Designing a minibinder for a Peptidase C39 domain-containing protein

The target is a Peptidase C39 domain-containing protein from Chloroflexota.

Target sequence: MPKPSIIPLEHHQQEHSASCLAACAVMVWSHLGVSVPEAEMRRILKTRPYAGAHPINLLRLSELGYTGWPFEGTEQGLRQRVVEGQPVIVCLWTAVLRHWADRSGADYQHTVVVVGWDDSSVLVHDPVLQYGPIELSWSEFRDTWRYTRQMMAVIEPSE

Starting binder sequence: GEEELEARLQAEILALQRQLLETHDELQDAQASPEETREKYQKVYSIYQQMLDLMAQIIAVNERKGDYKEAQRVLNARNWFARLSEDVKREYL

Folding the sequences together gives this model.
């Protein structure tokens, strides 16, 4: 499988500690040409302060003409979606991520957007950060993604 | 034909999605008693089971049509919903 070009995604830092899913959806919608403030996306996804939004809330996008079904992915499927130019929302456990080591050791489910990969690394926009994308080694990525049973989602126009 | 059946199955899934999301909204309401909370999780589980059945039917429709890519996409989503269904049963029921 050929190495993909990096998907040009405008980075968006999450506005609240629990708004990672909304931030990821903002970034992906912006890639599709839809610009909304994160506050609006938090309302659409029913994001709660501190508790956040479970990935099932991506199903709410169906009322707006987009599909976003979470599904159990494979590494091959993830690579292929990125080759096809589709940014991919994934859910990771934060415990083994190096860039999370300084954040009080929080260990919970967190979402990021995959925009590229090569033989050694995966490029992600992590909305916890002020900027992106950043590189994760495949080892880090696999370790954290496996804990969520490789949850991934792709947001597409319906039809 | 198969297209009409698939459209009907998709409409039924959308109706279940709305019910599922409404029930999740109710569960986020901190005012529910423990008994009411368990009843809502039983409802969530029942909705998941119905969605899994409809997804199996959509998979079969797409296999009969030779659309194996779509059948696989629905299967991947079904696997994820099946895991959520089992998590609800284990944790709350």
């Amino acid at each position: 499988m050929p190495k993909p070009s990096i998907i040009p995604l405008e980075h968006h830092q999450q506005e609240h500690s629990a708004s990672c899913l909304a931030a990821c959806a903002v970034m992906v919608w912006s890639h599709l040409g839809v610009s909304v403030p994160e506050a609006e996306m938090r309302r659409i996804l029913k994001t709660r302060p501190y508790a956040g939004a479970h990935p099932i809330n991506l199903l709410r996008l169906s009322e707006l003409g987009y599909t976003g079904w979470p599904f159990e992915g494979t590494e091959q499927g993830l690579r292929q979606r990125v080759v096809e130019g589709q940014p991919v929302i994934v859910c990771l456990w934060t415990a083994v991520l190096r860039h999370w080591a300084d954040r009080s050791g929080a260990d919970y489910q967190h979402t990021v957007v995959v925009v590229g990969w090569d033989d050694s690394s995966v490029l992600v926009h992590d909305p916890v950060l002020q900027y992106g994308p950043i590189e994760l080694s495949w080892s880090e990525f696999r370790d954290t993604w496996r804990y969520t049973r490789q949850m991934m989602a792709v947001i597409e126009p319906s039809e | 034909g198969e297209e009409e059946l698939e459209a009907r199955l998709q409409a039924e899934i959308l109706a279940l999605q709305r019910q599922l999301l409404e029930t999740h909204d109710e569960l986020q309401d901190a005012q529910a008693s423990p008994e009411e909370t368990r009843e809502k999780y039983q409802k969530v589980y029942s909705i998941y089971q119905q969605m899994l059945d409809l997804m199996a039917q959509i998979i079969a429709v797409n296999e009969r049509k030779g659309d194996y890519k779509e059948a696989q996409r629905v299967l991947n989503a079904r696997n994820w919903f099946a895991r959520l269904s089992e998590d609800v049963k284990r944790e709350y029921l």

Every complex described here is modelled, and every binding outcome is a prediction rather than a measurement.

Q: Does Q17F with A77N improve the binder's recognition of the target?

A: No, predicted recognition worsens greatly. Binder Q17 originally rests against target L59, and A77 against target W69. The variant cannot be placed reliably, so neither substitution can be singled out. The starting design remains the incumbent, the best design so far.

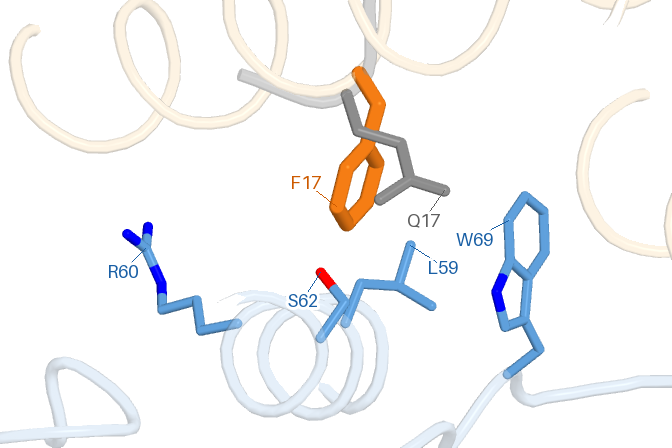
Q17F near target L59, R60, S62 and W69, with the old side chain gray, the new one orange and target residues blue. The close-ups each come from a single predicted structure, whose polar contacts are dashed; the text counts only contacts that most of the models share.

Q: Would R83Y be a step backward for this binder?

A: No, it is a large predicted step forward. Binder R83, on helix 3, holds its positive charge close to target R149. Tyrosine keeps that contact and probably relieves the repulsion. Binder N79 and W80 also gain contact with target E72, although binder Y48 leaves target I56. This variant becomes the incumbent.

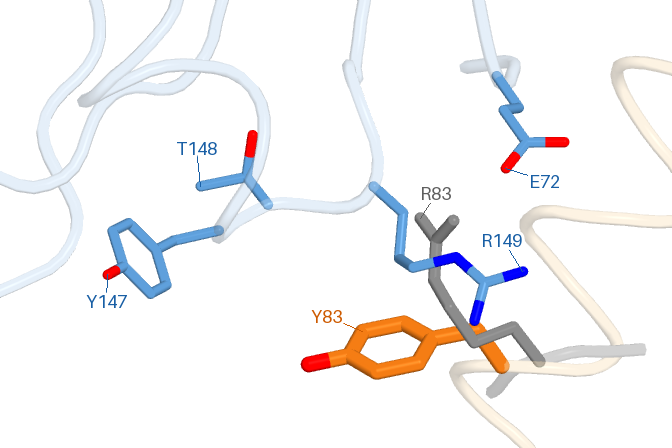
R83Y beside target E72, Y147, T148 and R149.

Q: Does the variant with Q17I, Q28E, N76D and Y83K bind more tightly or more loosely than the incumbent?

A: More loosely, by prediction. Binder E28 and K83 form salt bridges with target R48 and E72, respectively. However, position 17 loses its hydrogen bonds to target L59 and S62, positions 76 and 79 lose theirs to target E72, and a positive charge returns beside target R149. These costs may outweigh the new salt bridges.

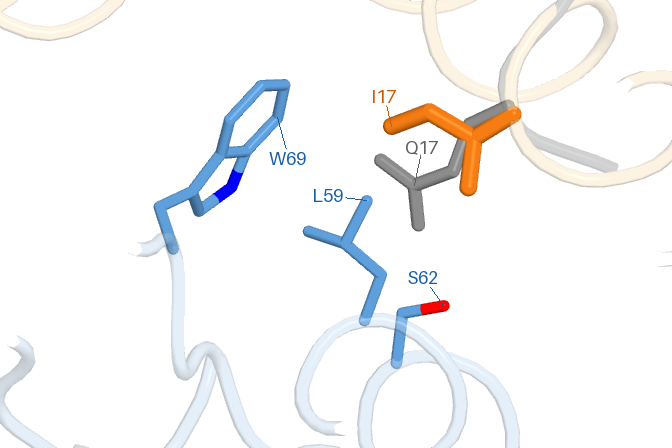
Q17I beside target L59, S62 and W69.

Q: Weaker or stronger: the binder with I13R and Q17K?

A: Weaker, in the model. Both new helix 1 side chains touch target W69, and K17 still hydrogen-bonds to target S62, but the bond to the target's L59 backbone disappears. Binder W80 also loses target H54. Positive charges may be poorly suited to this largely nonpolar patch, and the incumbent stays.

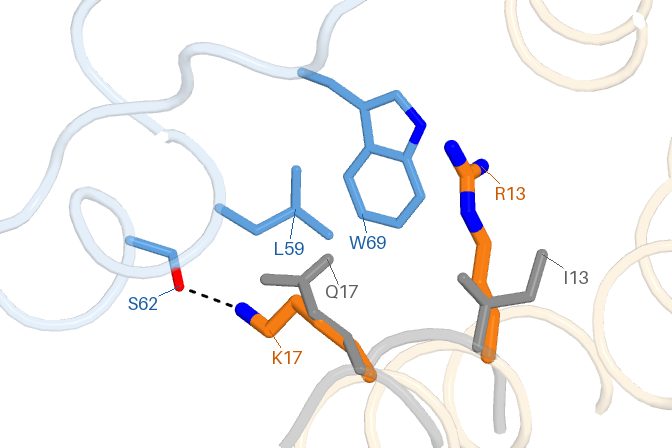
I13R and Q17K near target L59, S62 and W69.

Q: If you try I13L and A77V in the binder, what outcome would you anticipate?

A: A large predicted improvement. Binder L13 touches target W69, as isoleucine does. On helix 3, A77 only grazes the target, whereas V77 sits against its W69 and F71 rings, and binder Q17 now meets W69 too. Valine plausibly fills spare room, though its effect is not isolated. Both substitutions are carried forward.

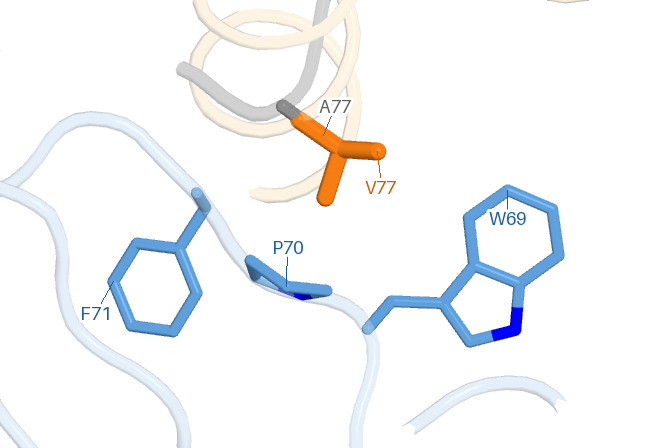
A77V beside target W69, P70 and F71.

Q: For the variant with L21V and V77N, in which direction does binding move, if at all?

A: Sharply downward, by prediction. In the incumbent, L21 lies against target L59 and R60, and V77 against target W69 and F71. No dependable complex emerges for the variant. Shortening one nonpolar side chain and making the other polar probably undermines packing on both helices.

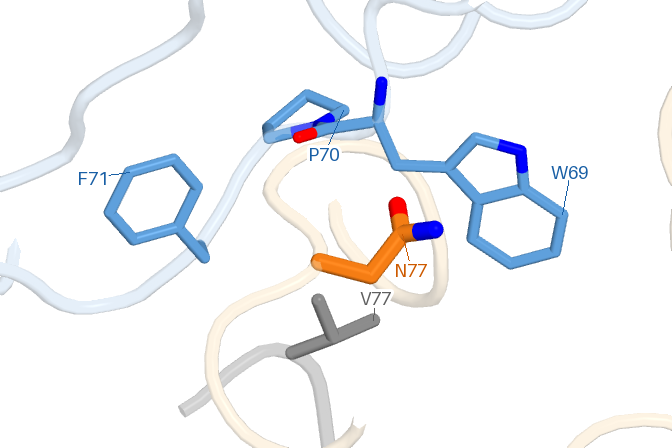
V77N, overlaid on the incumbent's pose, near target W69, P70 and F71.

Q: Does N76R confer improved recognition of the target?

A: No, predicted recognition is essentially unaffected. Either residue touches target F71 and makes a backbone-to-backbone hydrogen bond with target E72. That bond needs no particular side chain, which may explain the tolerance. The incumbent stays.

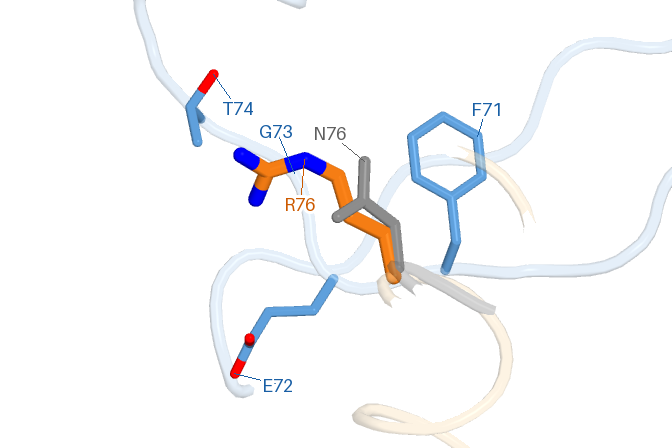
N76R beside target F71, E72, G73 and T74.

Q: Would H24K with Y68F be a step backward?

A: No, the prediction is more like standing still. Binder H24 only brushes target I56 and R60, while K24 settles against I56, as does binder W80. Position 68 has no lasting target contact either way. The added contacts bring no evident benefit, and the variant is set aside.

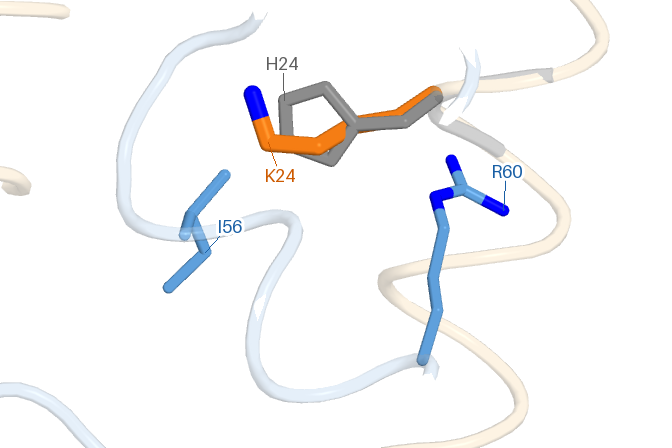
H24K beside target I56 and R60.

Q: Can you tell whether L14Q, Y68F, N76R and L84V together make binding tighter or looser?

A: Tighter than the incumbent, as computed. Binder positions 14 and 68 make no steady target contact before or after, 76 keeps target F71 and E72, and 84 keeps target H54. Binder Y83 newly reaches target T148, but the contacts do not show which substitution helps. All four enter the incumbent.

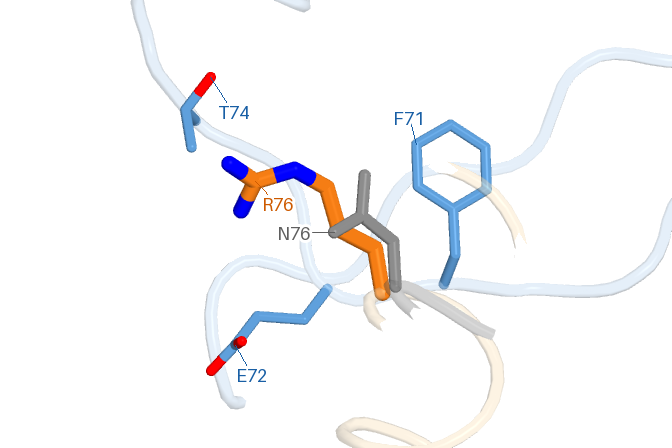
N76R near target F71, E72 and T74.

Q: Weaker or stronger: the binder with L13R, L21R, R76E and Y83F?

A: Far weaker, by prediction, with no reliable placement. Arginines replace leucines that cover target W69, L59 and R60, glutamate arrives near the target's acidic E72, and position 83 loses its hydroxyl. Lost nonpolar packing and repulsion from target R60 and E72 are plausible causes, but cannot be separated.

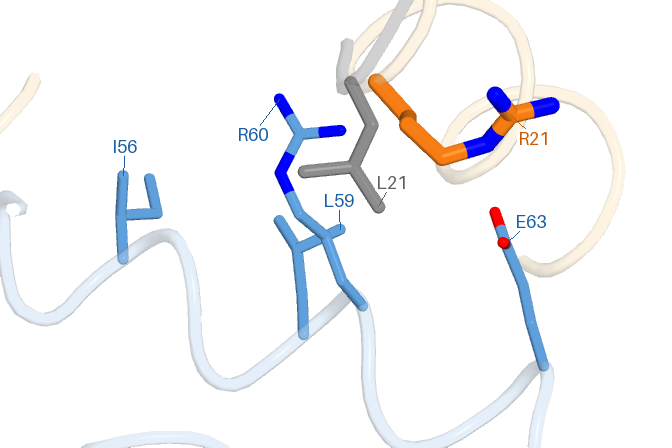
L21R near target I56, L59, R60 and E63.

Q: What would you anticipate from trying L21Y with V77T?

A: A steep predicted decline. Binder Y21 gains hydrogen bonds with target R60 and E63 but gives up leucine's contact with target L59. T77, though shaped like valine, only skims target F71. New polar bonds seem a poor exchange for nonpolar packing here.

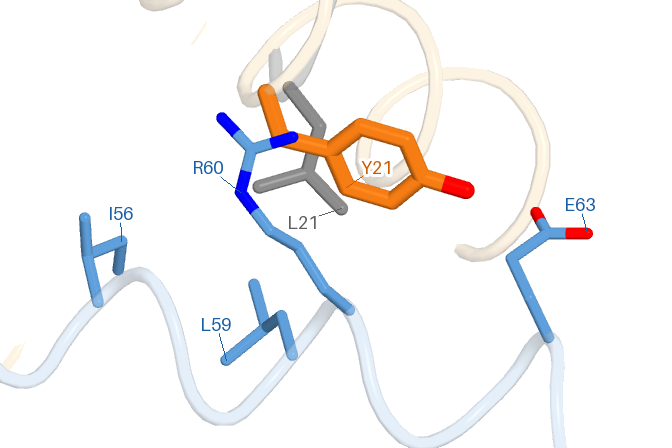
L21Y near target I56, L59, R60 and E63.

Q: Which way, if any, does binding shift with N79S?

A: There is no clear predicted shift. Serine, like asparagine, touches target E72 and hydrogen-bonds to it, so the smaller polar side chain appears to do the same job. The incumbent keeps N79.

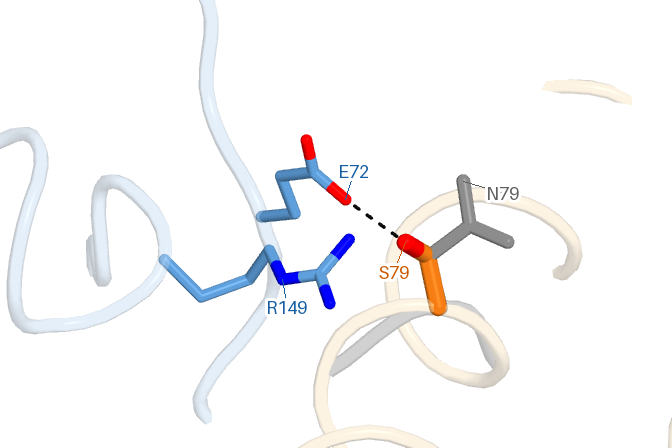
N79S beside target E72 and R149.

Q: Do W80R and F81T confer improved recognition of the target?

A: No, predicted recognition is far worse. Binder W80 spans target H54, P55, I56, P70, F71, E72 and M151, while F81 covers target I56, L59 and W69. The variant finds no convincing fit, probably because a charged chain and a small polar one cannot replace those broad rings.

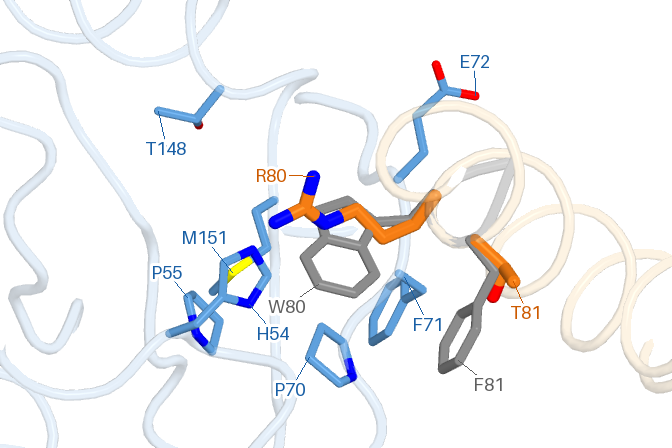
W80R and F81T, overlaid on the incumbent's pose, near target H54, P55, P70, F71 and M151.

Q: Would Q17M set this binder back?

A: No, predicted binding stays about level. Methionine retains glutamine's contacts with target L59 and W69 but drops the hydrogen bonds to target L59 and S62. Its greasier chain may make up the difference. Q17 is retained.

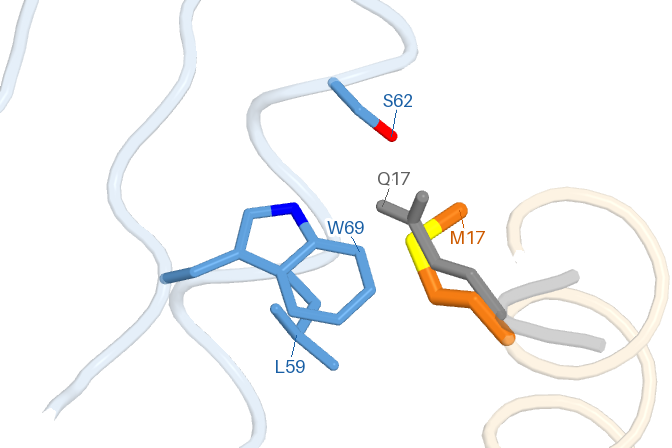
Q17M beside target L59, S62 and W69.

Q: With L21N, Q28N, R76L and V84I, does the binder hold more tightly or more loosely than the incumbent?

A: More loosely, the model predicts. Binder N21 loses target L59 despite a backbone hydrogen bond with target R60, and the shorter N28 scarcely reaches target R48. L76 preserves the existing contacts, and I84 adds target I56. The losses on helix 1 are the likelier cause.

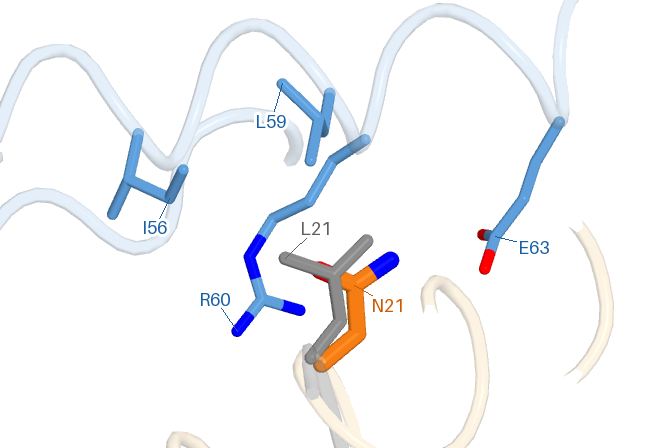
L21N near target I56, L59, R60 and E63.

The best design overall carries I13L, L14Q, Y68F, N76R, A77V, R83Y and L84V, and is predicted to bind far better than the start.

Final binder sequence: GEEELEARLQAELQALQRQLLETHDELQDAQASPEETREKYQKVYSIYQQMLDLMAQIIAVNERKGDFKEAQRVLRVRNWFAYVSEDVKREYL

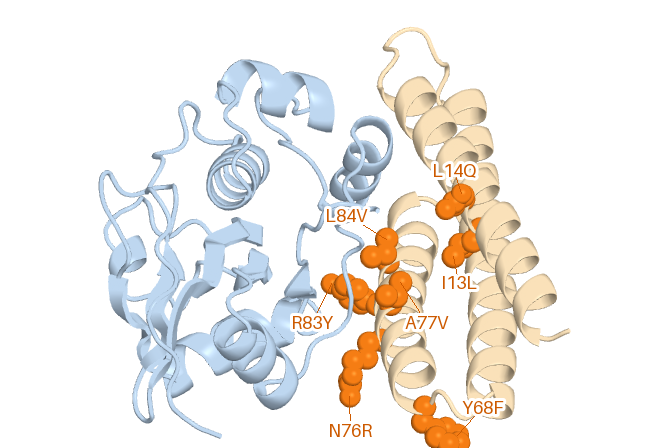
The final complex, with the target pale blue, the binder pale orange and side chains that differ from the start as orange spheres.

The predictions favor a binder that covers target I56, L59, W69 and F71 with nonpolar side chains: leucines at binder positions 13 and 21, valine at 77, and aromatic rings at 80 and 81. That evidence comes from combined substitutions. The clearest single lesson is tyrosine rather than arginine at binder position 83, beside target R149.

They tolerate glutamine or methionine at binder position 17, asparagine or arginine at 76, and asparagine or serine at 79, facing target E72. They disfavor variants that replace binder L21, make 77 polar, remove the rings at 80 and 81 together, or put positive charge at 13, 17 or 83. New salt bridges or hydrogen bonds are not in themselves a sign of better predicted binding.